Binder design against the type III secretion chaperone SpaK

The target is SpaK, from Pseudomonadota: MSEKMDDQSHSLGRSLNSVTYSPLSFSQNIHHELSSLVRDALTELGVSDQLLHGFDSHSTIAIDLNEGLSINISLVDDRLFIWSFIPIGEELLIDNARHIMPVLTTVMEYVETGHLTLGKCNDGFELKALINPGALLENKFSEVIYGFYGALKIVSSHR

The starting minibinder is: RISISYMIFSIRITISRGSSALIILKIAQQALQALEKIHKKSNPEDTEKIEEQIDKLAKELKEEYEKAEKNGNSEVEVRLKMIEIEEED

All structures and binding outcomes here are computed predictions, and none has been measured in an experiment.

The binder's Arg12, on a strand, pairs backbones with the target's Ala62 and forms a salt bridge with its Asp64. Is Arg12 to Val neutral for binding? No, it is predicted to be detrimental, so the starting design remains the current lead. The binder shifts, valine finds no steady partner, and binder Tyr6 loses contacts. Losing the salt bridge and backbone pairing probably loosens the strand.

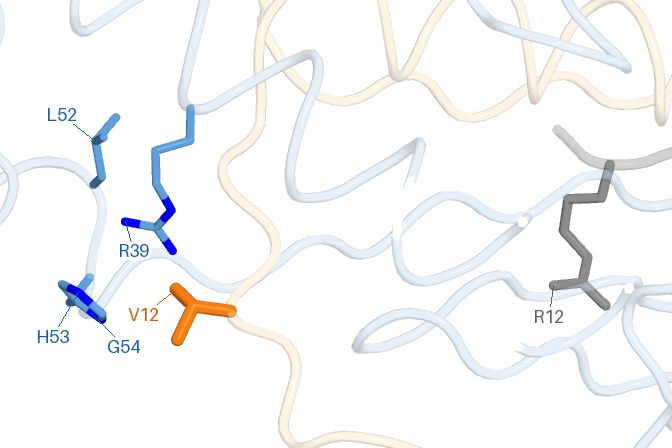
Arg12 to Val is shown with the old side chain gray, the new one orange, and target residues Arg39, Leu52, His53 and Gly54 blue. Here and below, any dashes link polar atoms that lie close in one sampled model; only those that persist from model to model count as bonds in the text.

Ile8, in a binder loop, rests against the target's Ile63 and Leu65. Verdict on Ile8 to Lys? Neutral in the prediction, and not kept. Lysine only grazes the target and binder Tyr6 again loses contacts, but binder Leu35 now reaches target Ile63, which may compensate.

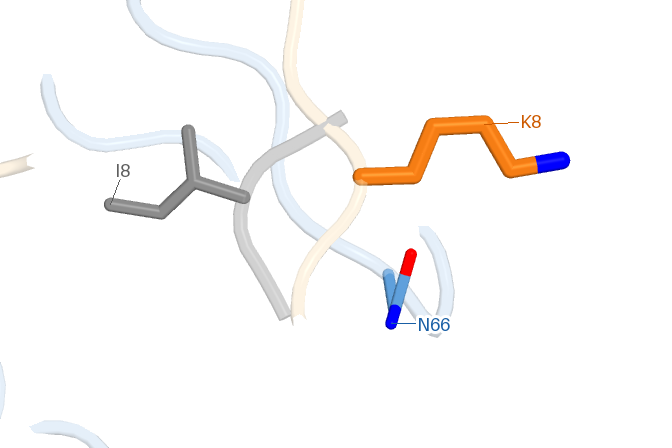
Ile8 to Lys is shown beside target Asn66.

Leu35, on the binder's first helix, has no steady target contact in the current lead. What's the binding verdict on Leu35 to Met? Favorable: predicted binding is stronger, and this mutant becomes the current lead. In a shifted pose, methionine lies against the target's Ile63 and Leu65, while binder Ile23 and Ala31 reach target Leu42 and Ile63, respectively. The longer, flexible side chain seems to suit this hydrophobic patch. Binder Tyr6 loses its contacts here too, suggesting they are dispensable.

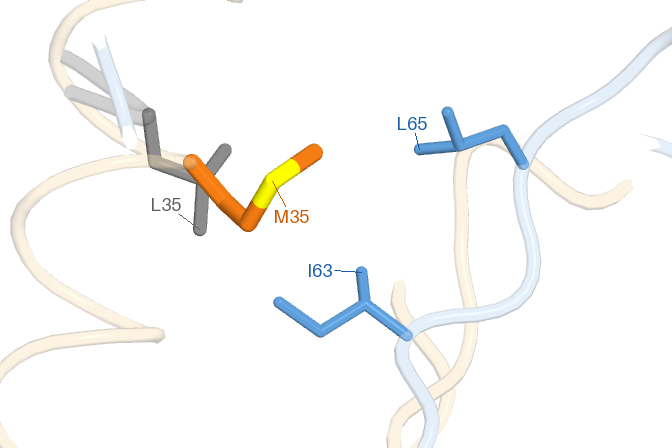
Leu35 to Met is shown with target Ile63 and Leu65.

On the binder's strand, Ile11 leans on target Ile63. Is Ile11 to Val a neutral change? No, it is modelled as detrimental and is dropped. The pose moves, valine merely brushes the target strand, and binder Ile23 and Ala31 lose their new contacts. With one carbon fewer, valine probably underfills the space.

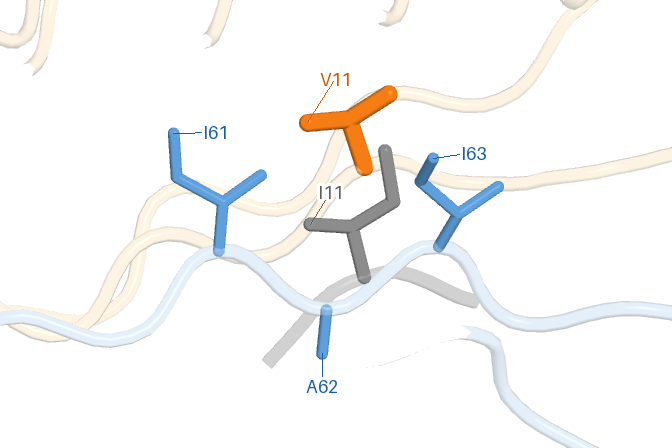
Ile11 to Val is shown with target Ile61, Ala62 and Ile63.

Ala28, on the binder's helix, lightly touches target Ile61. Verdict on Ala28 to Arg? Strongly detrimental in the prediction, and discarded. The mutant cannot be placed on the target with confidence, plausibly because a long, charged side chain does not fit against this hydrophobic surface.

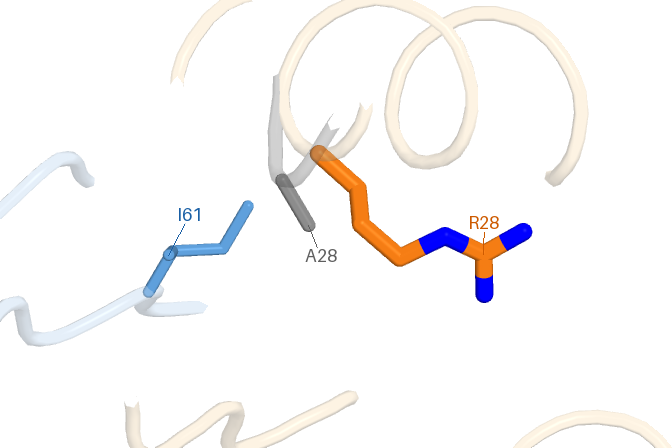
Ala28 to Arg is shown with target Ile61.

From the same helix, Gln30 hydrogen-bonds to the backbone of the target's Leu136, Phe141 and Ser142. What's the binding verdict on Gln30 to Val? Unfavorable: much weaker predicted binding, so glutamine stays. Valine meets target Leu45 and Phe141, while binder Lys26 and Ile27 lose their holds on target Asn139 and Phe141. Nonpolar contact apparently cannot replace the amide's hydrogen bonds.

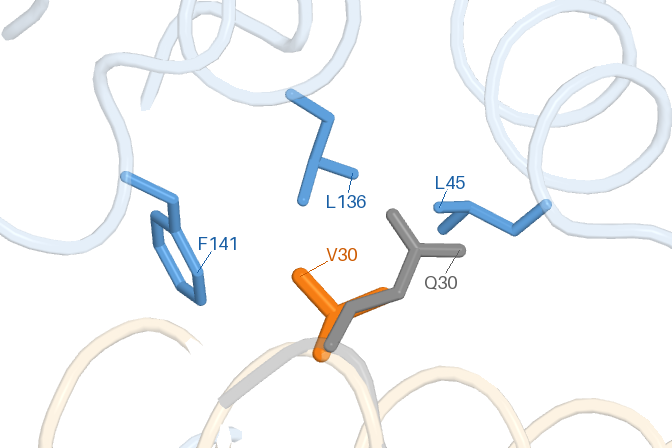
Gln30 to Val is shown with target Leu45, Leu136 and Phe141.

Is Gln30 to Gly, which removes that backbone-bonding side chain from the binder, a neutral change? No, it is computed to be detrimental and is not kept. The binder shifts, and glycine only skims the target's Ser142 and Ile145. Both substitutions point to the amide's value, and valine may cost more because its branched shape is awkward here.

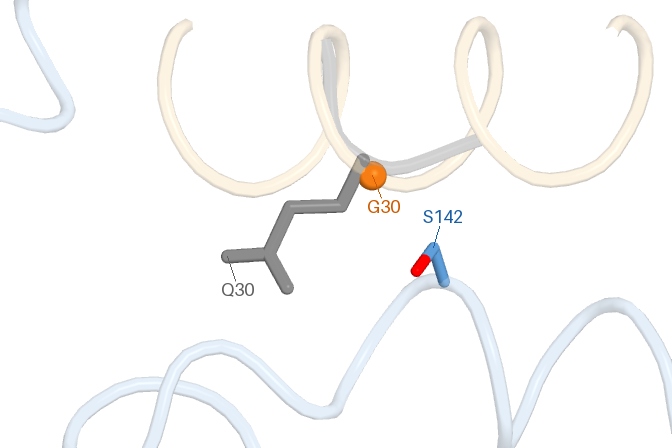
Gln30 to Gly is shown with target Ser142.

In the binder's helix, Ile27 nestles among the target's Ile61, Ile73, Leu136 and Phe141, and Gln33 hydrogen-bonds to target Ser142. Verdict on Ile27 to Lys together with Gln33 to Asn? Strongly detrimental by prediction, and neither is kept. No reliable bound arrangement emerges. A charge buried in a hydrophobic pocket is the likely cause, though the pair does not separate the two effects.

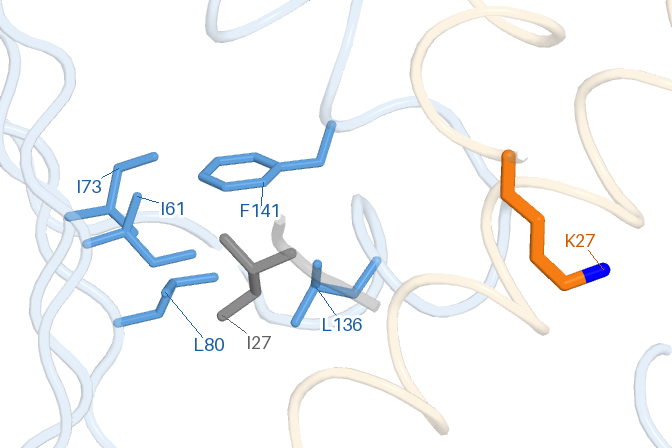
Ile27 to Lys is overlaid on the earlier pose among target Ile61, Ile73, Leu80, Leu136 and Phe141.

Binder Gln33 thus still has its hydrogen bond to target Ser142. What's the binding verdict on Gln33 to Lys? Favorable: binding is expected to strengthen, and this becomes the current lead, with Met35 retained. Lysine lies against the serine without that bond, and binder Ile23 loses touch with target Leu42. These contacts do not explain the gain.

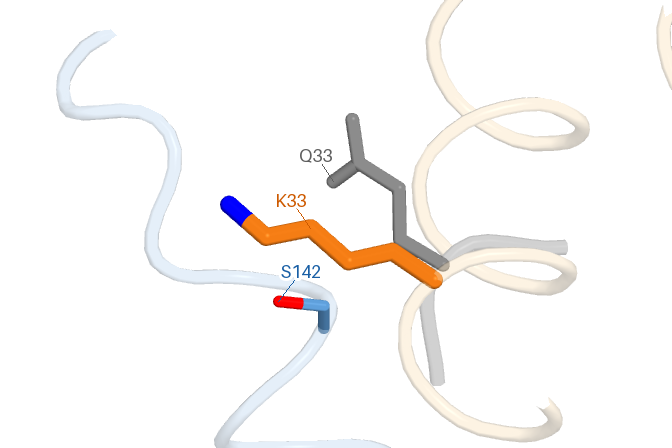
Gln33 to Lys is shown with target Ser142.

The binder's loop residue Ile8 now just brushes target Asp64, Leu65 and Asn66, while its helical Ile38 sits against target Tyr146 and Tyr149. Is Ile8 to Leu plus Ile38 to Thr neutral? No, the pair is predicted to be highly detrimental and is dropped. Leucine's backbone hydrogen-bonds to target Asn66, and threonine still meets both tyrosines. A smaller, more polar residue may cover those rings poorly, but neither substitution can be blamed alone.

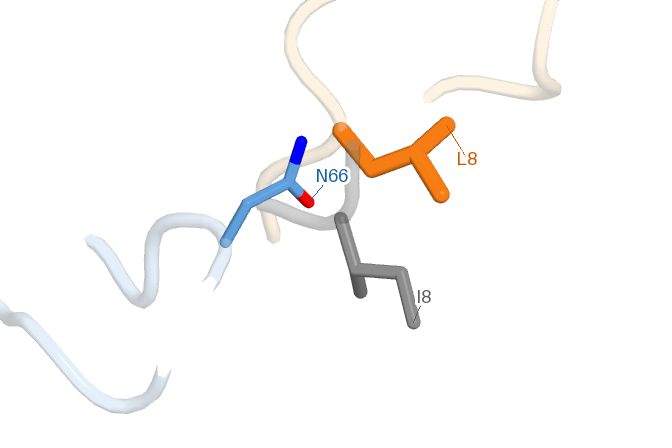
Ile8 to Leu is shown with target Asn66.

Arg17, in a binder loop, makes no lasting contact with the target. Verdict on Arg17 to Met? Neutral as modelled, so the current lead stands. Methionine finds no partner either, which probably explains the tolerance, although binder Phe9 and Ser16 lose some contacts.

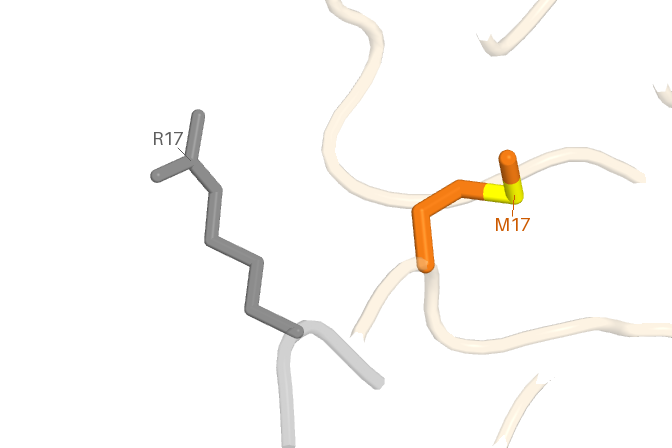
Arg17 to Met is shown with no target residue close enough to draw.

Ile24, early in the binder's helix, touches target Ser59. What's the binding verdict on Ile24 to Tyr? Unfavorable: weaker predicted binding, and it is not kept. Tyrosine hydrogen-bonds to the backbone of target Ser59 and Leu75 and spreads over their neighbors, yet binder Ser19 loses its bond to that serine, and binder Phe9 and Lys41 lose packing. Fitting the large ring may cost more elsewhere than it earns locally.

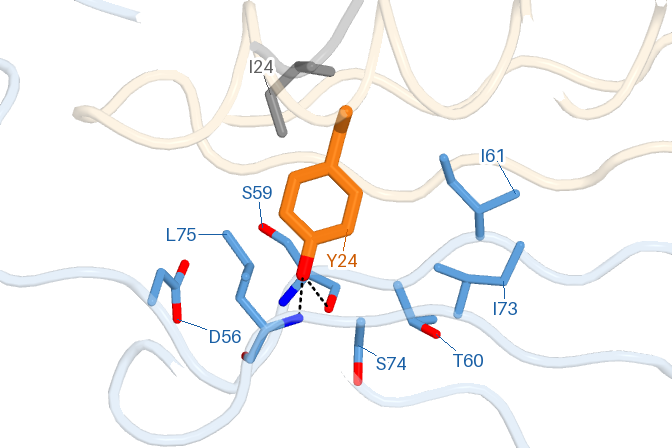
Ile24 to Tyr is shown with target residues including Ser59, Thr60, Ile61, Ser74 and Leu75.

On the binder's strand, Ser10 bonds to target Asp64 through both backbone and side chain, and Ile11 now only skims target Ile61, Ala62 and Ile63. Is Ser10 to Thr with Ile11 to Leu neutral? Yes, neutral in the prediction, and not carried forward. Threonine keeps only the backbone pairing, while leucine settles against both target isoleucines. A loss and a gain may cancel.

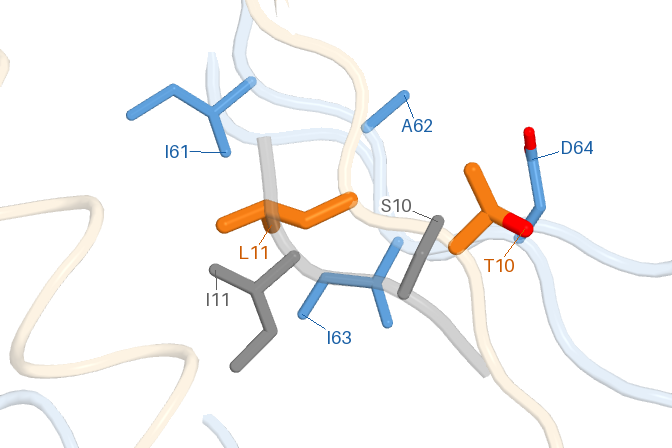
Ser10 to Thr and Ile11 to Leu are shown with target Ile61, Ala62, Ile63 and Asp64.

Ala31, on the binder's helix, rests on target Ile63. Verdict on Ala31 to Leu? Strongly detrimental as computed, so alanine stays. Leucine touches target Ile145 as well, but the binder moves and its Ile27 parts from target Phe141. The added bulk probably wedges the helix out of position.

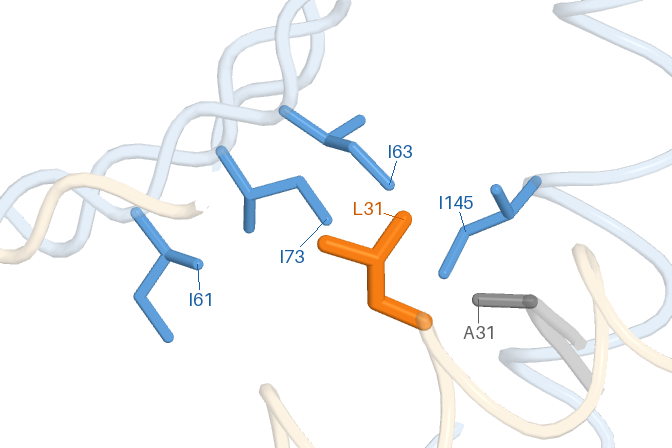
Ala31 to Leu is shown with target Ile61, Ile63, Ile73 and Ile145.

The binder's loop residue Ile15 grazes target Ser59, and its helical Lys37 lies on target Tyr146. What's the binding verdict on Ile15 to Arg with Lys37 to Met? Favorable: stronger predicted binding, and both join the current lead. Arginine presses on the serine, and methionine spans target Ser142, Glu143 and Tyr146. Binder Ser16 and Gly18 gain hydrogen bonds to target Asp56 and Ser57, though binder Phe9 and Lys41 lose packing. A better-seated loop, broader helix contact or both could be responsible.

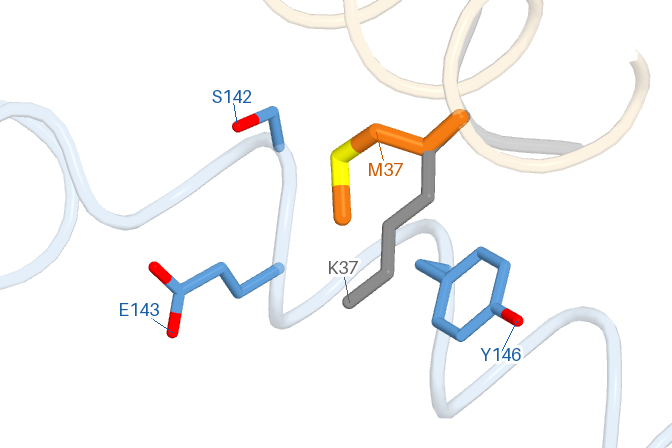
Lys37 to Met is shown with target Ser142, Glu143 and Tyr146.

Ser42, late in the binder's helix, has no stable target partner. Is Ser42 to Glu neutral? No, it is predicted to be detrimental and is dropped. Glutamate gains a hydrogen bond to target Tyr149 and a salt bridge with target Lys153, but the pose shifts, separating binder Met35 from target Leu65 and binder Gly18 from target Ser57. The peripheral bonds seem to pull against more useful contacts.

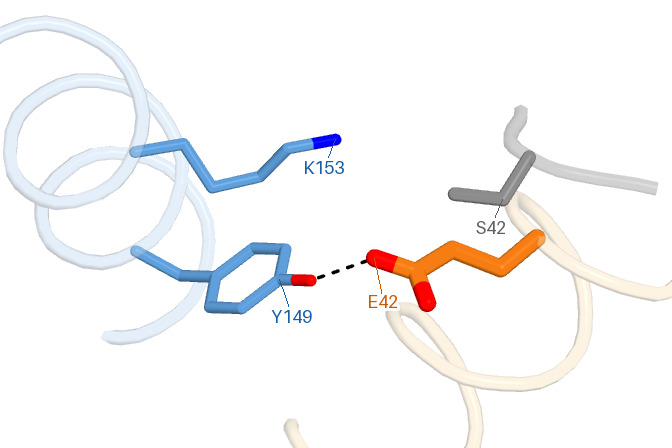
Ser42 to Glu is shown with target Tyr149 and Lys153.

Binder Ile27 still occupies the pocket formed by target Ile61, Ile73, Leu136 and Phe141. Verdict on Ile27 to Val? Detrimental in the prediction, and not kept. Valine retains those partners and adds target Leu80, but the binder shifts and its loop loses the bonds to target Asp56 and Ser57. The helix may have to move for a shorter side chain to fill the pocket.

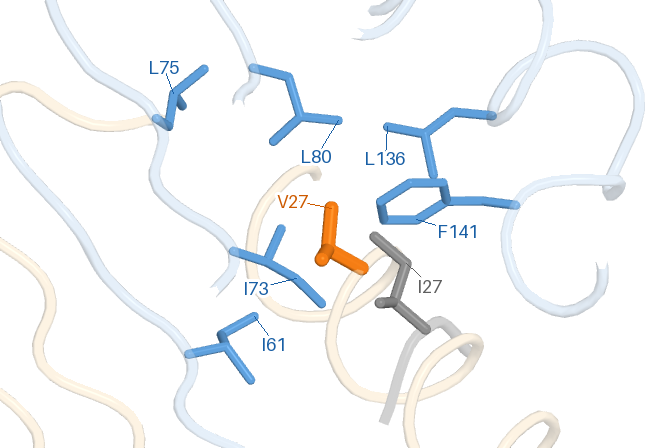
Ile27 to Val is shown with target Ile61, Ile73, Leu75, Leu80, Leu136 and Phe141.

The best design overall, predicted to bind far better than the start, combines Ile15 to Arg, Gln33 to Lys, Leu35 to Met and Lys37 to Met: RISISYMIFSIRITRSRGSSALIILKIAQQALKAMEMIHKKSNPEDTEKIEEQIDKLAKELKEEYEKAEKNGNSEVEVRLKMIEIEEED

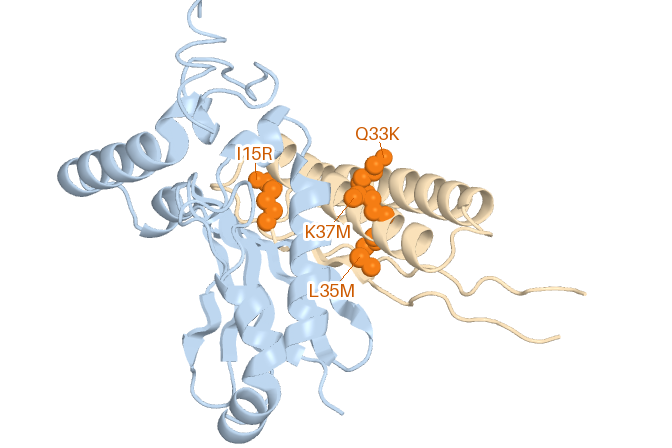
The final complex is shown with the target pale blue, the binder pale orange and the substituted side chains as orange spheres.

The predictions favor a binder that pairs its strand, through Ser10, Arg12 and Thr14, with the target's Asp64, Ala62 and Thr60, and lays a helix over the adjoining hydrophobic surface. On the binder's strand, they favor a salt-bridging arginine at 12 and a nonpolar residue larger than valine at 11. On its helix, they favor isoleucine in the pocket at 27, small alanines at 28 and 31, glutamine at 30 to bond with the target's backbone, lysine at 33 and a flexible methionine at 35. Binder Arg15 and Met37 are supported only as a pair, and the case for keeping Ile38 also rests on a double mutant. Loop positions 8 and 17 tolerate at least some change.

The predictions disfavor charge or bulk where the helix fits closely against hydrophobic residues, and loss of the amide at 30. They also disfavor extra contacts that come at the expense of existing ones, as with tyrosine at 24 or glutamate at 42.